# Editing a nanobody against a bacterial HPr domain-containing protein

Target, a bacterial HPr domain-containing protein: MNYGERLVTVENRLGLHARPAAELVKLAAKFESEITISKDEMAVNGKSILGVMTLAAECGSVLLLKAEGADAERAVEELAKLLAHNYQEE

Starting nanobody, numbered sequentially along the chain: QVKLEESGGGLVQAGGSLRLSCAASGSSIIRYVMGWFRQAPGKEREFVADISSRKGTTYYADSVKGRFTIYRDNYKNTVYLQMNSLKPEDTAVYYCNAVDSETGAQYWGQGTQVTVSS

Predicted structure:
């Protein structure tokens, strides 16, 4: 069983609100691995929109991404790239 | 629970090199995902590199890949960032970060300034 962990900064100016949270969950759902996202000591299921919204991660928040499964390393890499992009919000 | 102290920053000309150090005390760094972040004036803090707690797997931001290397010395309880081929856009305060792999608790150093002149 593969395991991945890495850090990422939320770079979206409005933080990880409903729209980027939905995109993150949509991406996470494509991976077989279990996905855990932590902000400080609060850990949530990365495939749960309610879980991800509960983080209330603001721009500049540092998150710990953890994945466990066959595609774990690719999962943390792809999720980190999504979180590091600064989306233009309308 | 862990204290972090960065050093090694300074003024360097473009194309030059610097090595940053992050000395940890109070706990062994093997327990943590250790990372380097940077913040330039007027910008949000951004990820630079990290090294995982168990395997020592490394990840890099695309902007530094091939130029920067993160590594650790468990005996010295220290994490390093070797920065080569420096560019003016690398100018920032660099922060060392430790995140407990099990609990998610985060610890930060005070930062060290890196200034790259053209």

All structures and outcomes are computed predictions, and none has been checked by experiment.

## Y59→H

Y59→H scores above the starting nanobody and becomes the working design. Both rings lie against target R6 at this CDR2 position, so the contacts leave the gain unexplained.

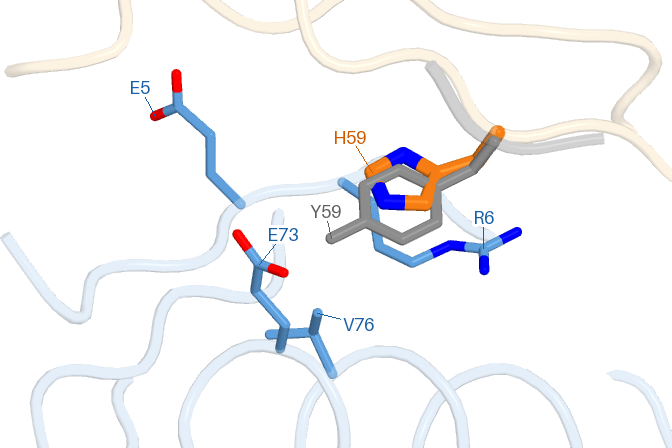
Y59→H near target R6, E73 and V76, with the old side chain gray, the new one orange and target residues blue. Dashes in these pictures mark polar contacts in a single prediction; only those that persist from model to model count as bonds in the text.

## G104→A

G104→A leaves predicted affinity essentially unchanged and is not kept. In CDR3, glycine only grazes target D40 and E41. The added methyl group also comes near target S38 and L64, but forms no substantial contact.

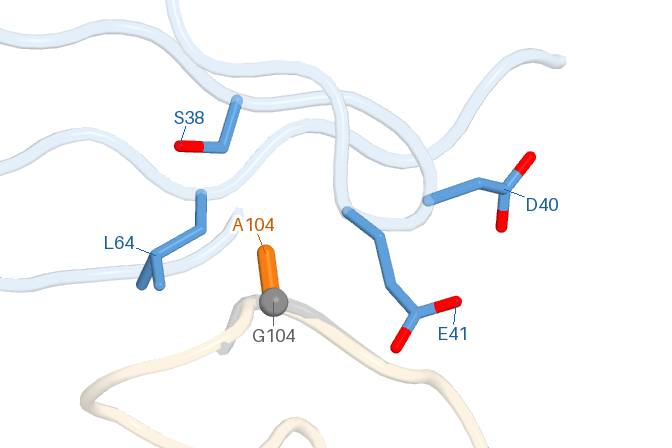
G104→A beside target S38, D40, E41 and L64.

## D50→E/V99→S

With D50→E/V99→S, predicted affinity decreases sharply. In the working design, D50 of CDR2 lies against target R6 and L7 and hydrogen-bonds to the L7 backbone, while V99 of CDR3 contacts target L7 and L64.

The edited nanobody binds in a different pose. E50 hydrogen-bonds to target H17 and the R19 backbone, close to the like charge of E89, and S99 rests on target H17. A longer acid and a lost hydrophobic contact could each disfavor the original site.

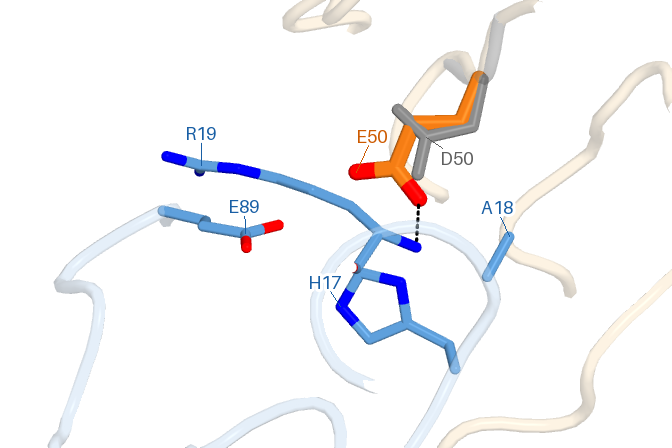
D50→E near target H17, R19 and E89, with the old binder laid onto the new pose.

## D100→S/T103→E

D100→S/T103→E scores far below the working design and yields no reliable pose. Both CDR3 residues were peripheral, D100 brushing target L64 and T103 brushing target D40 and E41. Glutamate may be repelled by these acids, although the edits are not separated.

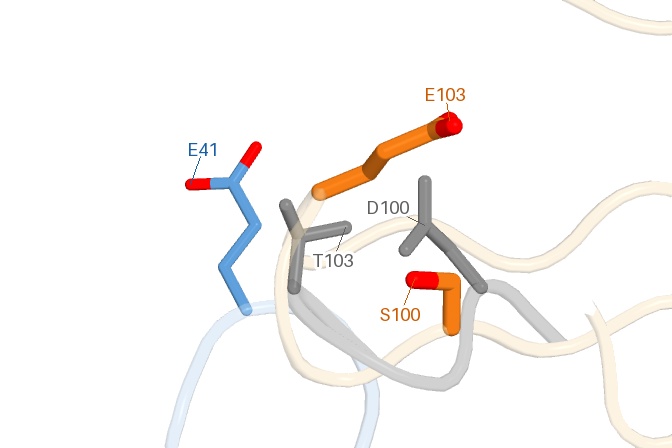
D100→S/T103→E with target E41.

## S52→K/S101→Q

Predicted affinity decreases steeply for S52→K/S101→Q, and the complex cannot be modelled with confidence. S52 of CDR2 sat against target E5, and the backbone of S101 in CDR3 hydrogen-bonded to target K66. Either longer side chain may crowd these close contacts.

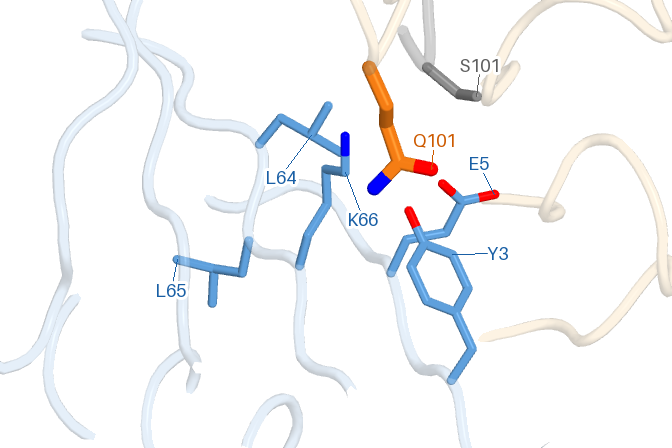
S101→Q near target E5, L64 and K66, with the variant laid onto the earlier pose.

## V33→Y/D100→F

V33→Y/D100→F also scores far below the working design, with no dependable placement. V33 of CDR1 fitted against target E5 and L7, whereas D100 scarcely reached target L64. The space around valine may be too tight for a ring, but phenylalanine could also contribute.

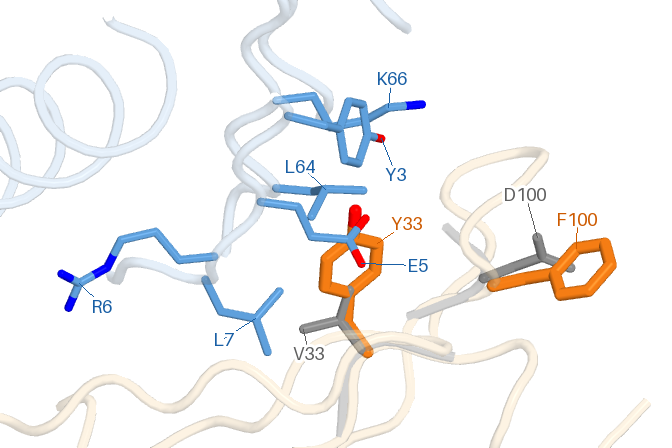
V33→Y/D100→F near target E5, L7 and L64, with the variant laid onto the earlier pose.

## D50→W

D50→W causes a large decrease in predicted affinity. Tryptophan still covers target R6 and L7 but loses the hydrogen bond to the L7 backbone. Although binder H59 gains a hydrogen bond to target R6, the framework gives up its contacts from E44 to target C59, R45 to target G60 and F47 to target L7. The bulky ring appears to disturb how the nanobody sits on the strands.

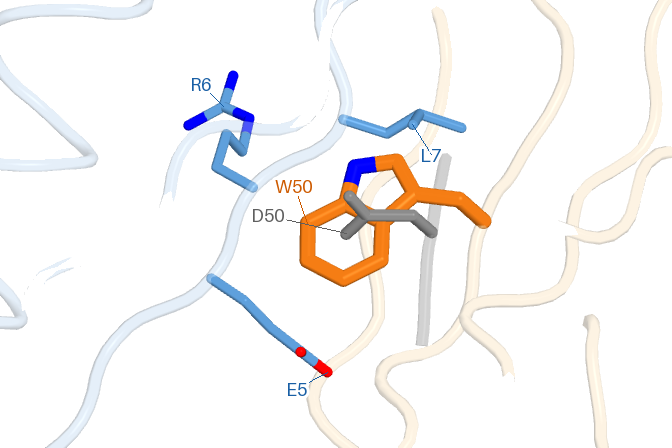
D50→W against target E5, R6 and L7.

## G35→K

G35→K scores far below the working design, and its pose is uncertain. This CDR1 glycine lies just within reach of target L7. Lysine probably lacks room there and would put a charge against a hydrophobic side chain.

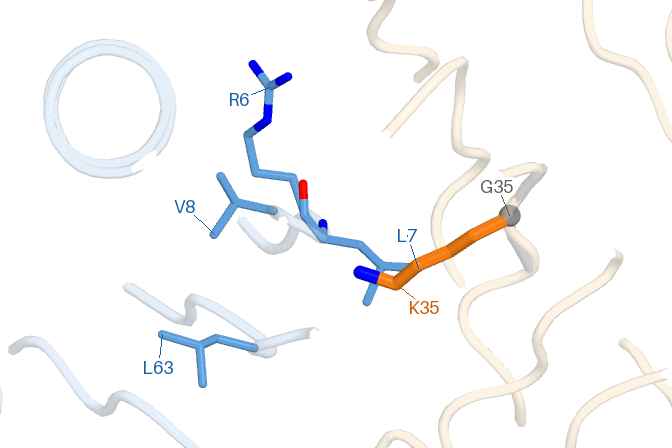
G35→K near target R6, L7 and V8, with the variant laid onto the earlier pose.

## S53→H

For S53→H, predicted affinity decreases markedly. Like serine, histidine at this CDR2 position hydrogen-bonds to target E5 through both backbone and side chain. However, framework R45 loses its bond to the target G60 backbone. The larger residue may shift the nanobody, though the local contacts do not explain so large a loss.

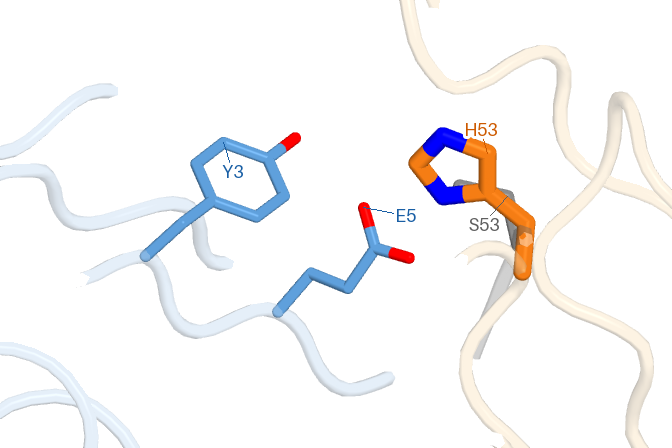
S53→H beside target Y3 and E5.

## Q106→R

Q106→R scores far below the working design. Glutamine in CDR3 both rests on target V62 and hydrogen-bonds to its backbone. Arginine keeps the bond and adds a salt bridge to target D40, but loses the packing. The close fit on valine seems to be worth more than the charge pair.

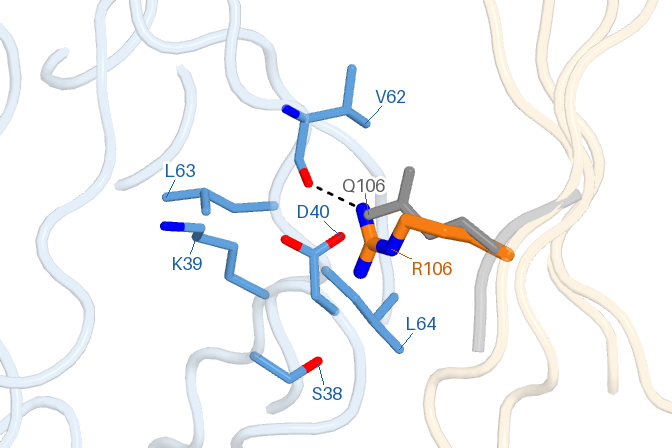
Q106→R near target D40, V62 and L64.

## H59→Y/G104→F

Predicted affinity decreases with H59→Y/G104→F. Tyrosine keeps the contact with target R6, and phenylalanine settles against target S38, A43 and L64. Binder V33 now reaches target L64, and the backbones of binder S53 and K55 bond to target Y3. Meanwhile, binder D50 and S52 lose their packing on target R6 and E5, respectively. Since tyrosine alone scored below histidine in this background, the loss cannot be assigned to phenylalanine.

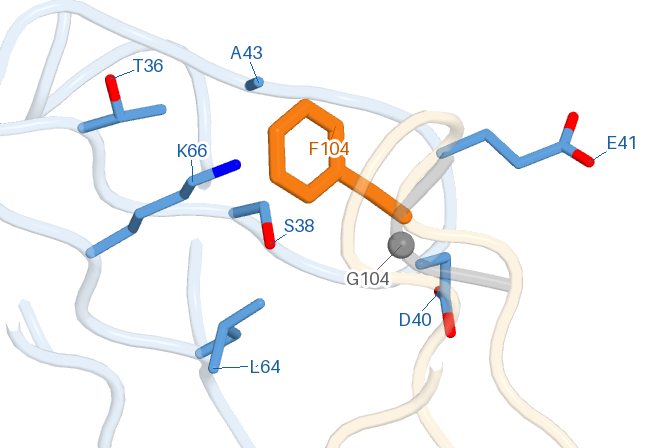
G104→F near target S38, A43 and L64.

## D50→K/S53→L

D50→K/S53→L scores far below the working design and gives no trustworthy pose. Lysine brings length and positive charge next to target R6, where aspartate bonded to the L7 backbone. Leucine cannot reproduce the side-chain hydrogen bond from S53 to target E5. Either change could account for the result.

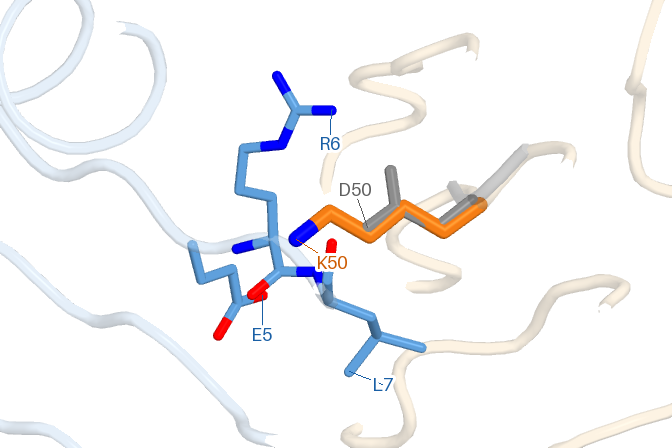
D50→K near target E5, R6 and L7, with the variant laid onto the earlier pose.

## D50→N/D100→Q

Predicted affinity increases with D50→N/D100→Q, which becomes the working design. N50 stays against target L7 and hydrogen-bonds to the backbone of both E5 and L7. Its amide can donate as well as accept, which plausibly suits an exposed strand edge. Q100, like the aspartate before it, only skims target L64.

Binder V33 and F47 gain contacts with target L64 and R6, respectively, and binder R45 exchanges its bond to target G60 for a backbone bond to T9. The contacts point toward N50, but neither edit is tested alone.

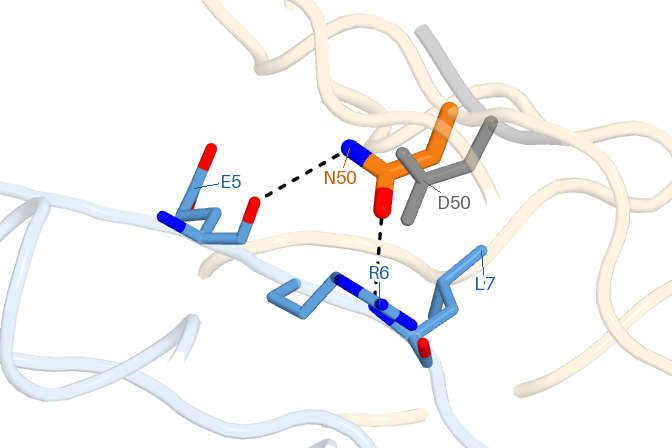
D50→N against target E5, R6 and L7.

## N50→G

N50→G scores far below the new working design, with no well-defined pose. Glycine removes the side chain that bonded to the target E5 and L7 backbone and lay against L7. Together with the larger replacements, this suggests that the site needs a compact polar side chain.

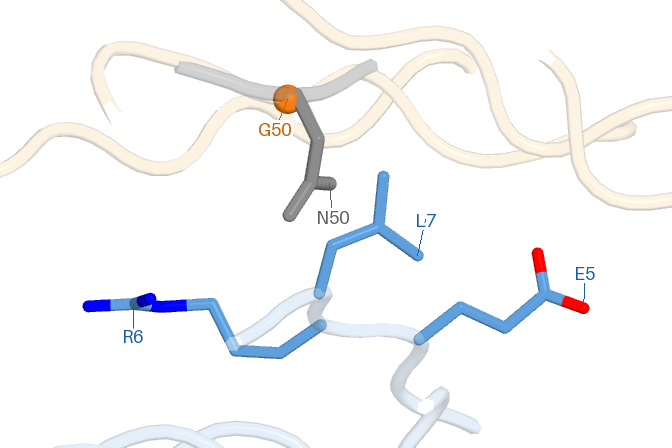
N50→G near target E5, R6 and L7, with the variant laid onto the earlier pose.

## S53→Q

S53→Q brings a large decrease in predicted affinity and no convincing pose. Serine bonded to target Y3 and E5 through its backbone and to E5 through its hydroxyl. Glutamine is also polar, so, as with histidine, size is the likelier problem.

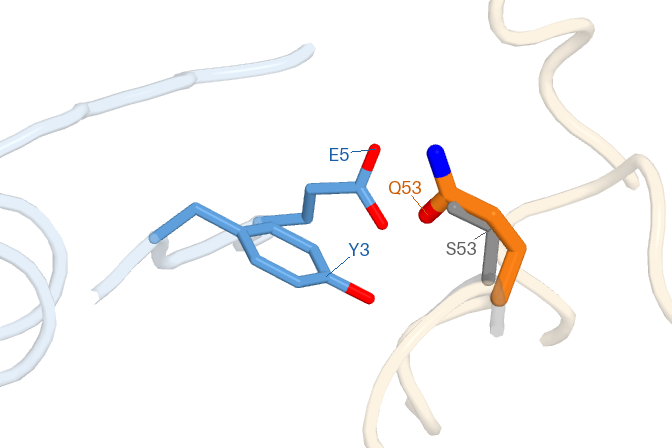
S53→Q near target Y3 and E5, with the variant laid onto the earlier pose.

## K55→D/H59→Y

K55→D/H59→Y scores above the working design and replaces it. In CDR2, K55 lay against target Y3 and bonded to it through the backbone, while H59 touched target R6 and hydrogen-bonded to E73 and E77. Y59 trades those bonds for broader packing across target E5, R6, V76 and E77. D55 leaves Y3 and sits near the like charge of target E73.

Binder S52 now hydrogen-bonds to target E5 instead of simply touching it, and binder R54 bonds to target Y3 as S53 releases it. This loop rearrangement may outweigh the repulsion. Tyrosine fared worse than histidine earlier, so its value may depend on its neighbors, and neither edit can take sole credit.

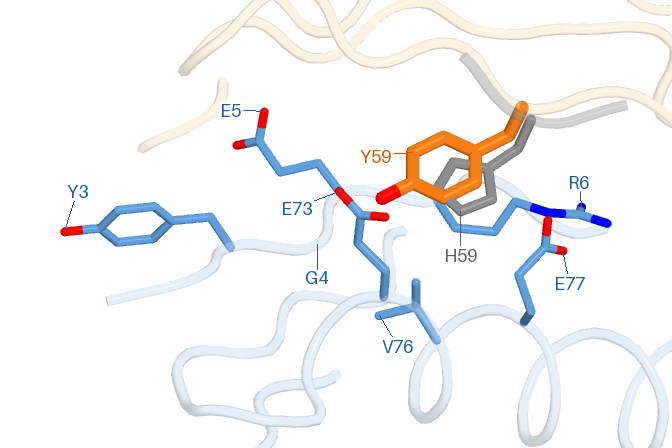
H59→Y near target E5, R6, V76 and E77.

## G104→A in the N50/D55/Y59/Q100 background

G104→A again scores level with the working design and is not kept. Glycine passes close to target D40 and E41, and alanine adds only a glancing approach to target S38.

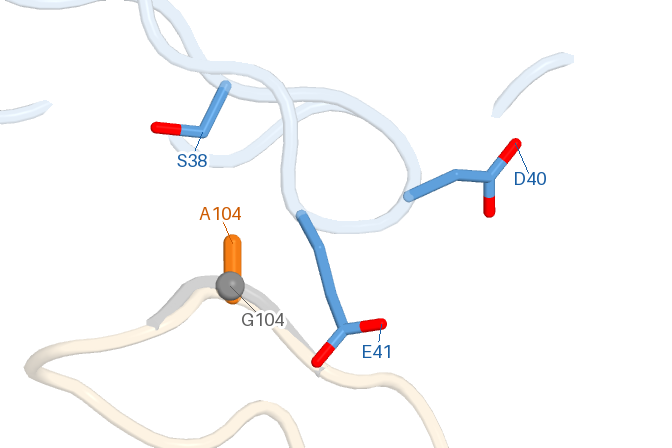
G104→A beside target S38, D40 and E41.

## T103→N

Predicted affinity holds steady with T103→N, so threonine stays. Both neutral polar residues sit at the fringe of target D40 and E41, with asparagine also approaching target M42. This position appears to contribute little.

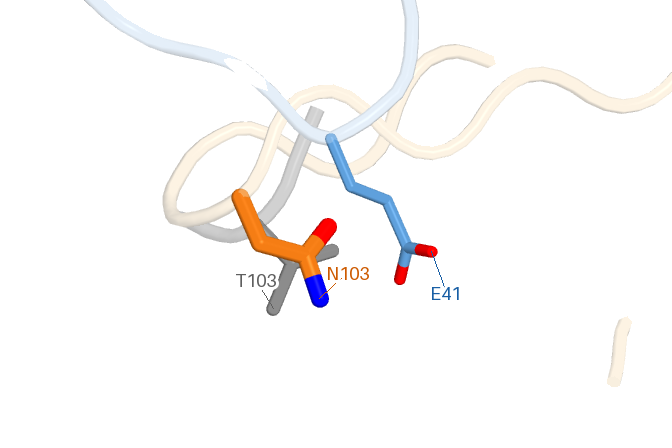
T103→N near target E41.

## V99→T

V99→T scores about the same as the working design, which retains valine. Threonine has a similar branched shape and keeps the contacts with target L7 and L64, suggesting that shape matters more here than a fully nonpolar surface.

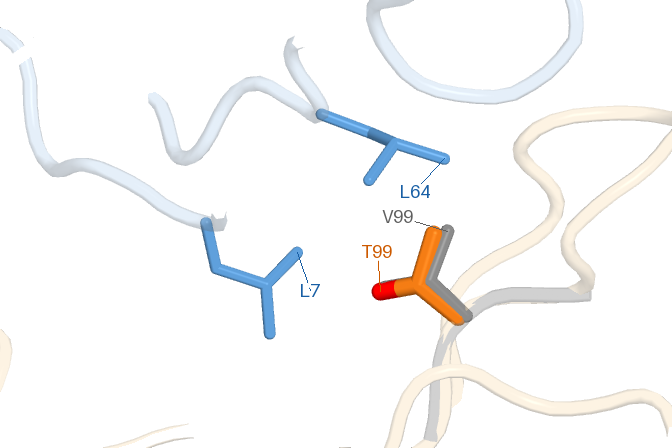
V99→T against target L7 and L64.

## The final design and what the target favors

The best design carries D50→N/K55→D/D100→Q, with position 59 back at its original tyrosine. It scores far above the starting nanobody, and its interface is predicted with confidence.

Final sequence: QVKLEESGGGLVQAGGSLRLSCAASGSSIIRYVMGWFRQAPGKEREFVANISSRDGTTYYADSVKGRFTIYRDNYKNTVYLQMNSLKPEDTAVYYCNAVQSETGAQYWGQGTQVTVSS

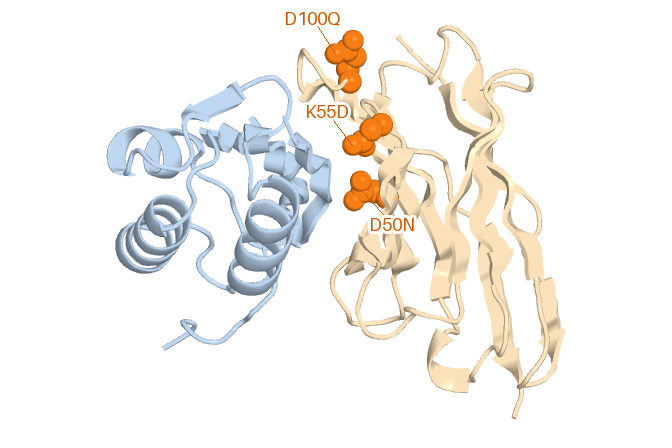
The final complex, with the target pale blue, the binder pale orange and side chains that differ from the start as orange spheres.

The predictions favor a close fit to the target strand that carries E5, R6 and L7. Binder position 50 does best with a compact amide that bonds to the strand backbone, and position 53 with a small hydroxyl directed at target E5. Binder S52 and S101 also bond to E5, while R54 engages target Y3. A ring at binder position 59 covers target R6, with the choice of histidine or tyrosine apparently depending on context.

Target L7, V62 and L64 form a hydrophobic patch met by binder V33, F37, F47, V99 and W108. Position 99 accepts either valine or threonine, and position 106 favors glutamine, which both packs on target V62 and bonds to its backbone. Binder positions 103 and 104 tolerate small neutral changes without predicted benefit.

The predictions disfavor lysine at binder position 35, tryptophan or glycine at 50, larger residues at 53 and arginine at 106. Paired edits also argue, less directly, against bulk at 33, 52 and 101 and an acid at 103. Throughout, a new salt bridge or added contact counts for less in the predictions than preserving the fit along the strands.